# A minibinder on the strands and helix of a putative methylase

The binder covered the N-terminal strands of its target, a HemK-related putative methylase from unclassified Candidatus Peregrinibacteria, along with a neighboring helix rich in glutamate. It was an 80-residue minibinder containing a four-stranded sheet. None of these designs was made or assayed, so all structures and binding effects are computed predictions.

Target sequence: MSPSLLSVEAQTYSVLGETVALQRDRRVFSPSSHGLSFGRILKIQPGETCVDIGCGSGIFAVAAAMKGAAVLAIDPNEHALRMTQENAELNDVSVATRQGFFFAGLRRQFDVIIANLPQDIVPPDGLSRLTDEQHLAIVGGPLGDDAIRDLLSVAPDHMHTQSRLYVPVYTGARYAETEKMIRKSFDITKRRTSTVECKPHVSDNIDFYRDLLRDGTIDIFQRNKKWSAHQFEYELKRKK

Starting binder: MRRRLEFLDISERVRRVKGFLEDGILRAVLRSRKTGKPIAILYYRLPEDASEEEIKEAVKEVIELLFEGRIELEGERLND

The two are predicted to dock like this:
Amino acid sequence: MSPSLLSVEAQTYSVLGETVALQRDRRVFSPSSHGLSFGRILKIQPGETCVDIGCGSGIFAVAAAMKGAAVLAIDPNEHALRMTQENAELNDVSVATRQGFFFAGLRRQFDVIIANLPQDIVPPDGLSRLTDEQHLAIVGGPLGDDAIRDLLSVAPDHMHTQSRLYVPVYTGARYAETEKMIRKSFDITKRRTSTVECKPHVSDNIDFYRDLLRDGTIDIFQRNKKWSAHQFEYELKRKK
Amino acid sequence: MRRRLEFLDISERVRRVKGFLEDGILRAVLRSRKTGKPIAILYYRLPEDASEEEIKEAVKEVIELLFEGRIELEGERLND
Repeated sequence: MSPSLLSVEAQTYSVLGETVALQRDRRVFSPSSHGLSFGRILKIQPGETCVDIGCGSGIFAVAAAMKGAAVLAIDPNEHALRMTQENAELNDVSVATRQGFFFAGLRRQFDVIIANLPQDIVPPDGLSRLTDEQHLAIVGGPLGDDAIRDLLSVAPDHMHTQSRLYVPVYTGARYAETEKMIRKSFDITKRRTSTVECKPHVSDNIDFYRDLLRDGTIDIFQRNKKWSAHQFEYELKRKK
Repeated sequence: MRRRLEFLDISERVRRVKGFLEDGILRAVLRSRKTGKPIAILYYRLPEDASEEEIKEAVKEVIELLFEGRIELEGERLND
């Protein structure tokens, strides 16, 4: 086998004031502009315990560990967990991993919970084109809110009075039920609104989404001939 | 089998190269000498039994070519 250069890639990301190098793998969803926007709300102190739910490539888990947190990364995709550990090593940190959904059956509490879960609505035709790994990373249920609402329902059991839960809410999905659940079940300590560009499957299938927009289920809009949505980024504490 | 590799002060511009060789592919992070921050990930096909010196020389050559502008940095950064 002859030695050969394959590539030199600028796969570095700014998160939590850290520069994080992340590998690329077709079996793991790469960090998105939505995730990077969400990442700007995160705050982590050295010595805190942190869980990253739906860790993907490990961008938040690795960055949190670089800030000095003790980090557990959870994802149903075994390739994501392996990549997260590899990325941690490449960035001179350690991240523990556990395969599963949400808190993976654990009964512990954390100082910081990060959950950037899939919230996309994918039309039936698009669903058949996704790999299992893509489906896990993208699809949030028929109206995009199944994963985030399931997370919000169980998260209080994993929070003490000073714990912080970080979640985004995407208006390309049914956001109103998620927002209602947040207001009912948590104290909002920070809320930030970002404009994010919808993924290509939205523009490629716009008639499907127009019906959802017309009935008020989602809130998307055109900006510079591209479809955009709002992303509401939250820091939450458990209600007393 | 995964071989872990680290080369310090490998060039004027790169303080450290750290990574692993597995399945005939080296995956390694280049860190800037000036800032200490990662600047790129190198993917290089190498024999799994290549000596550390052979690997170091191959990496050093790539770094020289990169900073001479004779090979291009690929991909995108999603920084904001």

Each variant was built on the reference, the best design up to that point, and compared with it. Mutations always refer to the binder.

## The tail and the paired strands

The first variant changed arginines 13 and 77 to histidine, asparagine 79 to glutamate and aspartate 80 to proline. Once these were in the sequence, predicted affinity was higher, and this became the reference.

Positions 79 and 80, at the tail's tip, had hardly reached the target. Now Glu79 made backbone hydrogen bonds with target Pro31 and Ser33, and Pro80 lay against target Lys199 and Pro200. His77 traded target Ala10 for Arg24, while position 13 still had no steady contact. A more engaged tail may have helped, but no single mutation could be credited.

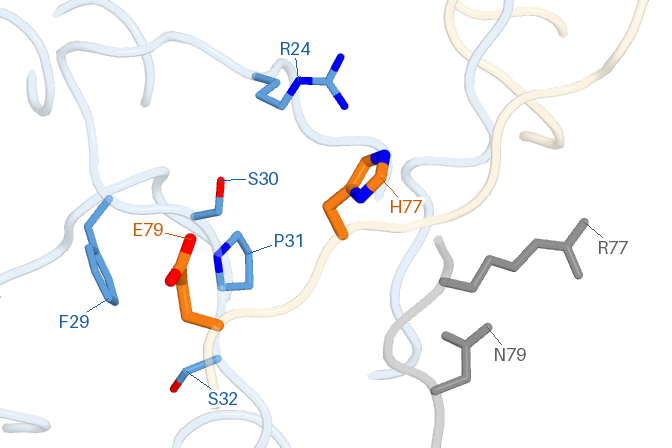
Asparagine 79 to glutamate and arginine 77 to histidine near target Arg24 and Phe29 to Ser32, with the old binder overlaid on the new pose, old side chains gray, new ones orange and target residues blue. These views use one predicted model apiece and draw its polar contacts as dashes; only those that persist from model to model count as bonds in the text.

According to the prediction, phenylalanine 20 to alanine with glutamate 22 to proline made the binder far worse at holding the target. No reliable pose emerged. On the second strand, Phe20 had covered target Glu86, Glu89 and Leu90, and Glu22 had paired with target Arg82. Alanine offers little packing surface and proline disrupts strands, so either could have been responsible.

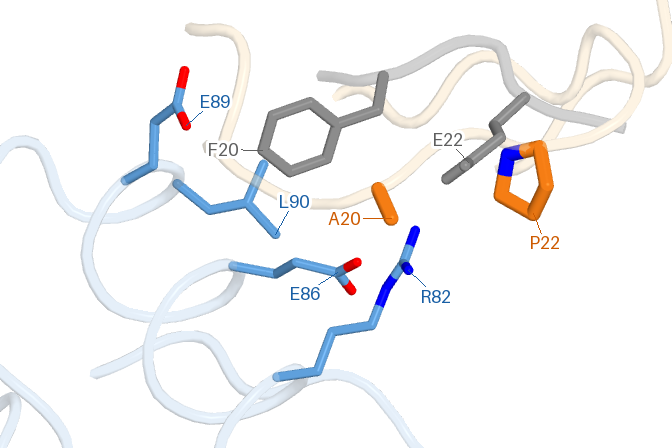
Phenylalanine 20 to alanine and glutamate 22 to proline, overlaid on the earlier pose near target Arg82, Glu86, Glu89 and Leu90.

Scoring tyrosine 43 to arginine with glutamate 79 to leucine suggested much poorer binding. On the fourth strand, Arg43 kept the backbone pairing with target Leu6 and Ser7, but lost tyrosine's packing on target Glu9 and its hydrogen bond to the target Arg24 backbone. Leu79 lost the tail's bonds to target Pro31 and Ser33, so both sites were suspect.

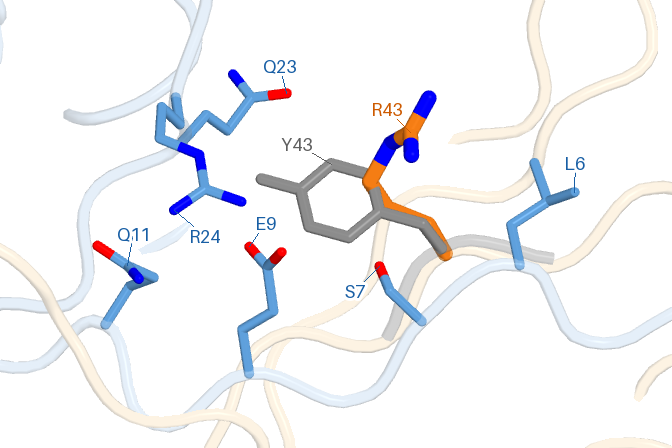
Tyrosine 43 to arginine near target Leu6, Ser7, Glu9 and Arg24.

There was reason to expect that leucine 73 to isoleucine made binding stronger, and it was carried forward. Both side chains packed on target Val8, Glu9 and Ala10, so local contacts did not explain the gain. Elsewhere, binder Tyr43 reached target Gln11 and His77 hydrogen-bonded to target Thr12. Isoleucine's beta branch favors an extended backbone and perhaps helped align the tail.

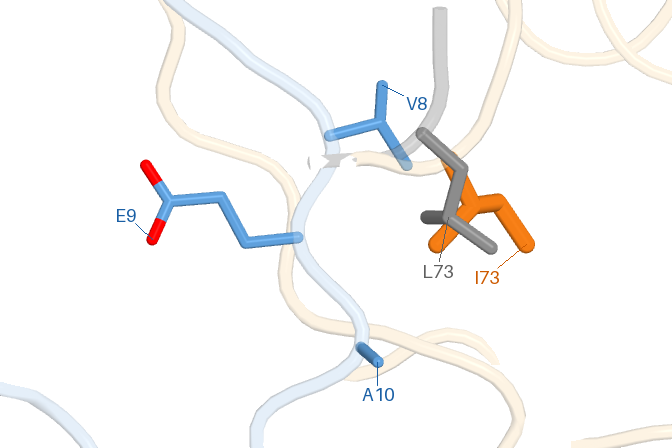
Leucine 73 to isoleucine beside target Val8, Glu9 and Ala10.

Once tyrosine 43 to arginine was introduced alone, predicted affinity was far lower. The tyrosine had packed on target Leu6, Glu9, Gln11 and Arg24, hydrogen-bonding to the last two. Arginine retained only backbone pairing with target Ser7. This site apparently suited a rigid ring with a polar tip better than a flexible, charged chain.

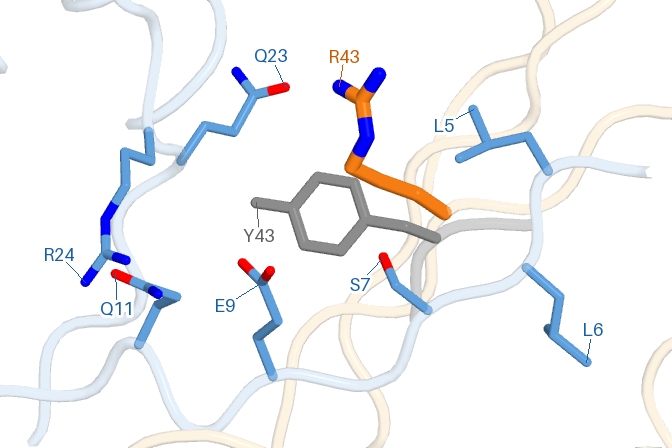
Tyrosine 43 to arginine among target Leu6, Ser7, Glu9, Gln11 and Arg24.

## The sheet against the acidic helix

According to the prediction, arginine 31 to histidine greatly weakened the binder's hold. From the third strand, the arginine had formed a salt bridge with target Asp92, just beyond the helix. Histidine made no steady contact, probably because it is shorter and mostly uncharged.

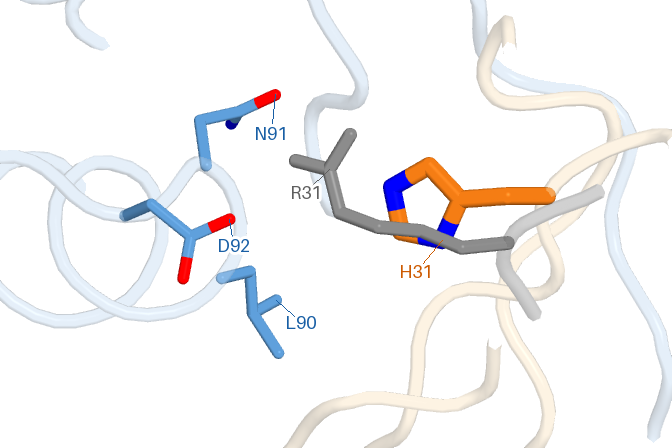
Arginine 31 to histidine near target Leu90, Asn91 and Asp92.

Scoring proline 38 to glutamate suggested poorer binding. This loop proline had rested on target Thr12, Thr19 and Ala21. Glutamate kept only Ala21 and brought a negative charge close to target Asp92, so lost packing and repulsion plausibly both mattered.

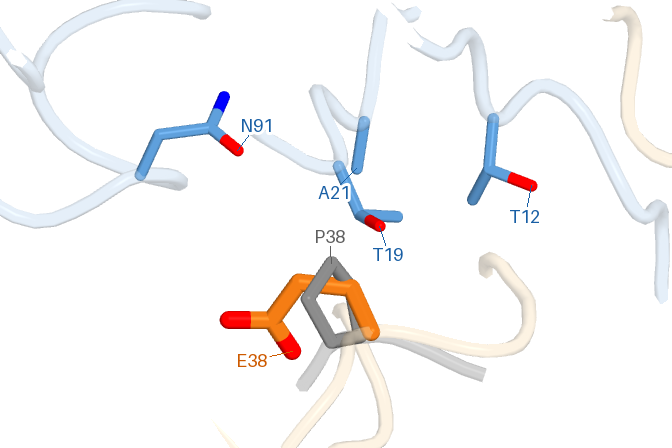
Proline 38 to glutamate near target Thr12, Thr19 and Ala21.

The next variant combined lysine 18 to histidine, leucine 42 to tyrosine, arginine 45 to isoleucine and proline 47 to tryptophan. There was reason to expect far weaker binding, and no dependable pose was found.

Lys18 had bonded to target Asp92 and the Glu89 backbone. Arg45 had hydrogen-bonded to target Ser4 and packed on Met1 and Leu6. Binder Pro47 had rested on target Pro3, while Leu42 only grazed the target. The damage could not be assigned to one mutation.

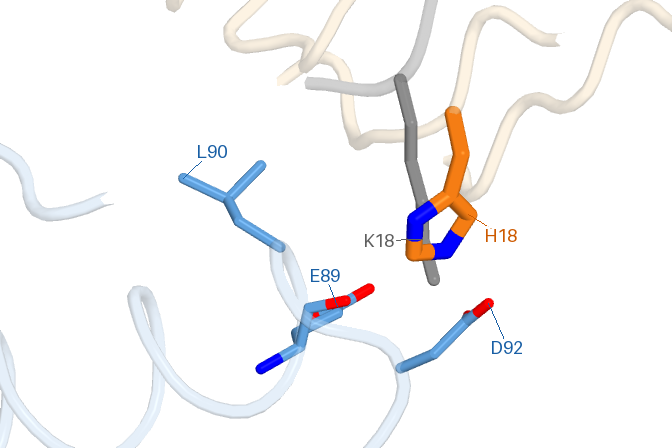
Lysine 18 to histidine near target Glu89, Leu90 and Asp92.

Once phenylalanine 20 to leucine and leucine 46 to glycine were in place, predicted affinity was much lower, again without a trustworthy pose. Leucine offered the target helix less surface than the ring had. Leu46 had only brushed target Pro3, but glycine might have loosened the binder's own fold.

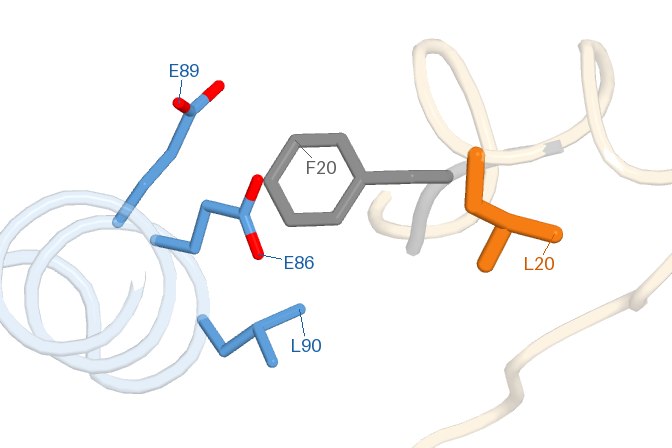
Phenylalanine 20 to leucine, overlaid on the earlier pose beside target Glu86, Glu89 and Leu90.

## The N-terminal ends and the sheet face

According to the prediction, isoleucine 25 to valine with tyrosine 44 to isoleucine made the binder worse at holding the target. Val25 still packed on target Leu6. Tyr44 had covered target Pro3, Ser4 and Leu5, whereas isoleucine only skimmed that strand. The missing ring was the likelier cause, though it was not isolated.

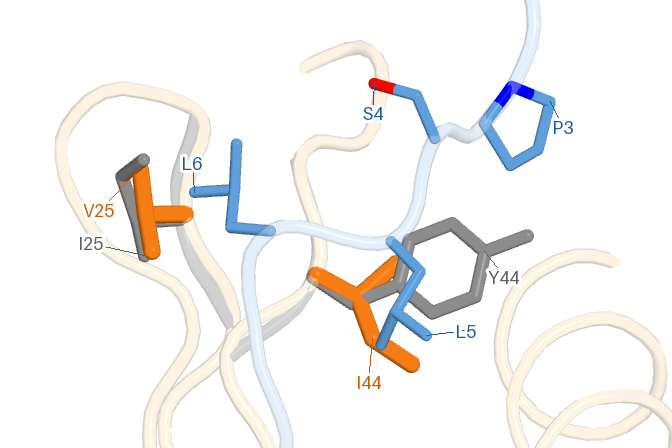
Tyrosine 44 to isoleucine and isoleucine 25 to valine beside target Pro3 to Leu6.

Scoring arginine 2 to leucine with leucine 65 to alanine suggested better binding, and both entered the reference. Position 65, in the binder's helix, had no steady target contact before or after. Leu2 gave up a salt bridge with target Glu86, but binder Arg27 now made one and also packed on target Gln23. The two arginines may have competed for one partner, although neither mutation was tried alone.

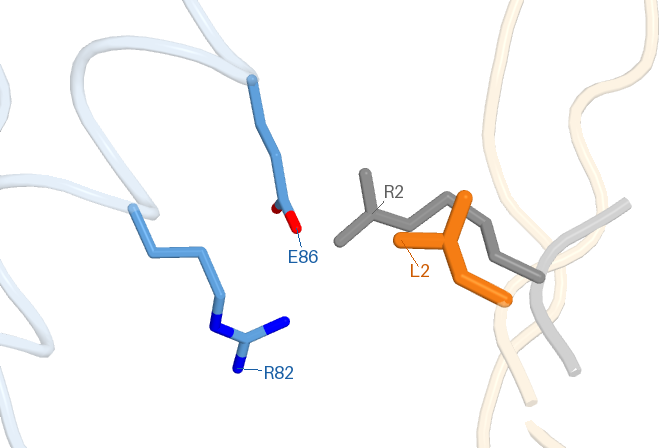
Arginine 2 to leucine near target Arg82 and Glu86.

There was reason to expect that isoleucine 41 to tyrosine made binding much weaker. This fourth-strand residue kept its backbone pairing with target Glu9 and its packing on Gln11, Leu22 and Gln23, but exchanged target Ala21 for Leu90. Binder Tyr43 lost target Gln11, and binder Arg27 lost its packing on Gln23. The larger ring probably crowded its neighbors.

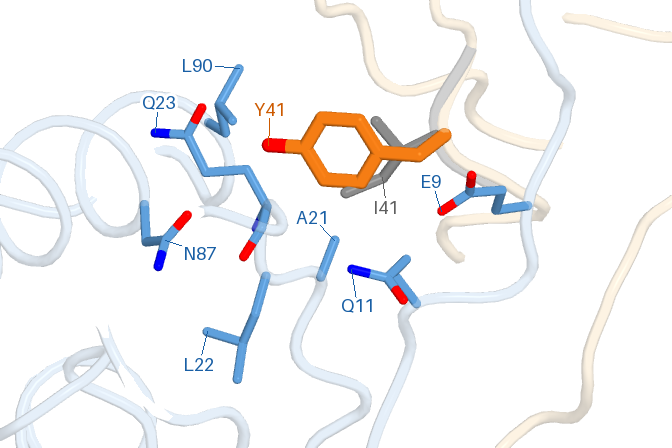
Isoleucine 41 to tyrosine among target Gln11, Ala21, Leu22, Gln23 and Leu90.

Once arginine 4 to alanine was in the sequence, predicted affinity was lower. From the first strand, the arginine had packed on target Glu89 and formed a salt bridge with it. Alanine, short and uncharged, did neither.

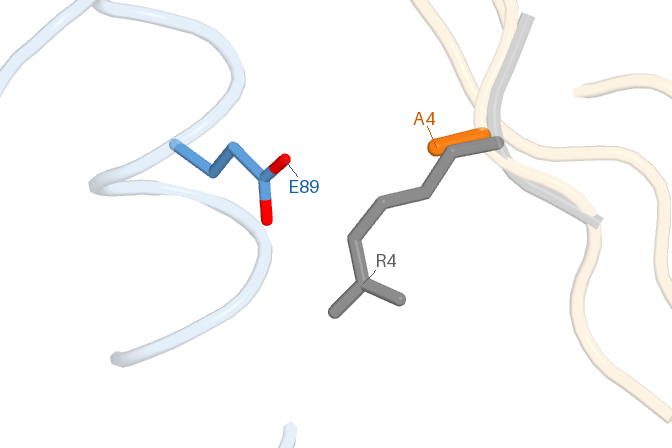
Arginine 4 to alanine near target Glu89.

## Polar contacts of the tail and sheet

According to the prediction, histidine 77 to tyrosine loosened the binder's hold. The histidine had hydrogen-bonded to target Thr12 and Ser14 and packed on both, as well as on Tyr13. Tyrosine kept only packing on Thr12, suggesting that its more distant hydroxyl could not replace the ring nitrogens.

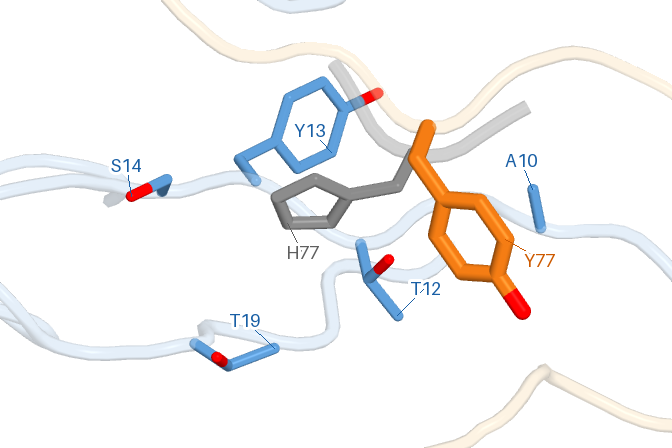
Histidine 77 to tyrosine beside target Thr12, Tyr13 and Ser14.

Scoring arginine 27 to lysine suggested far poorer binding. On the third strand, lysine still packed on target Gln23 and found the target Arg24 backbone, but lost the hydrogen bond to Gln23 and the salt bridge with target Glu86. Charge alone seemed insufficient: arginine's broad guanidinium group can serve two partners at once.

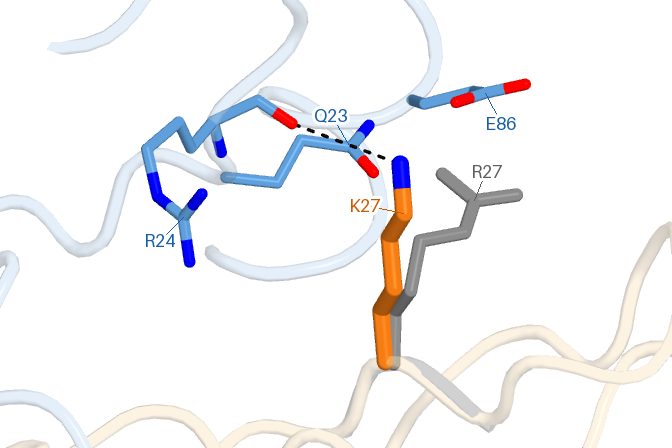
Arginine 27 to lysine near target Gln23, Arg24 and Glu86.

There was reason to expect that phenylalanine 20 to leucine with glutamate 74 to arginine made binding weaker. Leu20 kept target Glu86 and Leu90 but lost Glu89. Arg74 preserved the backbone bonds to target Val8 and Ala10, packed on Ser7 and removed a like-charge approach to Glu9, so the smaller residue at 20 was the more plausible cost. Because a pose survived here, glycine 46 may have contributed to the earlier collapse.

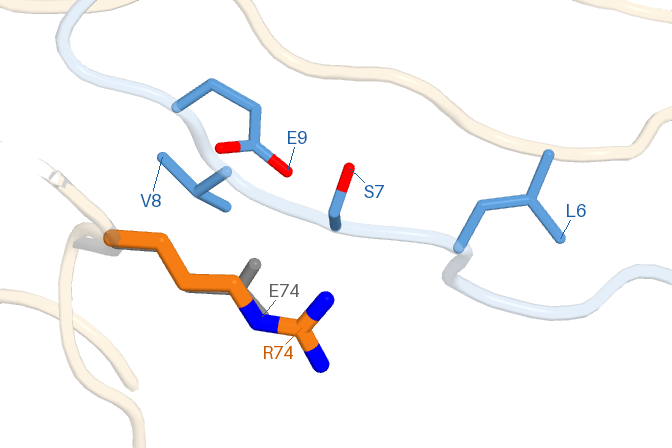
Glutamate 74 to arginine beside target Leu6 to Glu9.

## The whole interface

The best design carried His13, His77, Glu79 and Pro80 from the first variant, then Ile73, then Leu2 and Ala65. It was predicted to bind far better than the start, with a confidently modelled interface. Its tail had shifted since the first variant, leaving Glu79 on target Ser14 and Pro80 on target Leu36 and Arg40.

Final binder: MLRRLEFLDISEHVRRVKGFLEDGILRAVLRSRKTGKPIAILYYRLPEDASEEEIKEAVKEVIEALFEGRIEIEGEHLEP

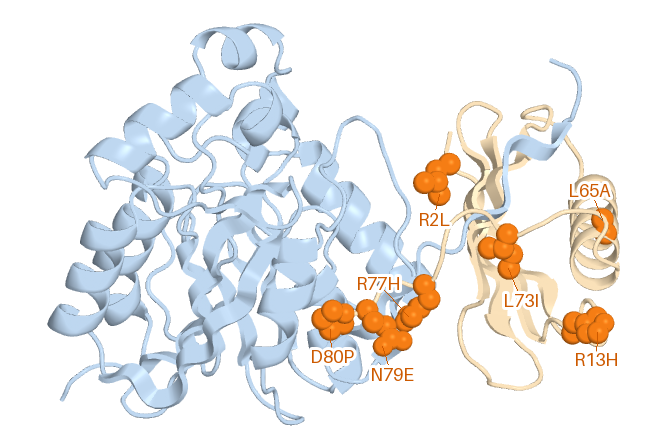
The final complex, with the target pale blue, the binder pale orange and side chains that differ from the start as orange spheres.

The predictions favored a binder that paired its backbone with the target's N-terminal strand, through positions 41, 43, 45 and 74, and continued along target Thr12 to Ser14 with its tail. Along this stretch they preferred a compact isoleucine at 41, tyrosine at 43 and probably 44, isoleucine at 73 and a hydrogen-bonding histidine at 77.

Facing the acidic helix, they favored long positive side chains: Arg4 for target Glu89, Arg27 for Glu86 and Arg31 for Asp92. Binder Lys18 and Phe20 also appeared useful, though each was changed only alongside other mutations, and Pro38 suited the patch around target Ala21. The predictions argued against extra bulk at 41 or 77, arginine at 43, negative charge at 38 and shorter substitutes for those three arginines, even lysine at 27.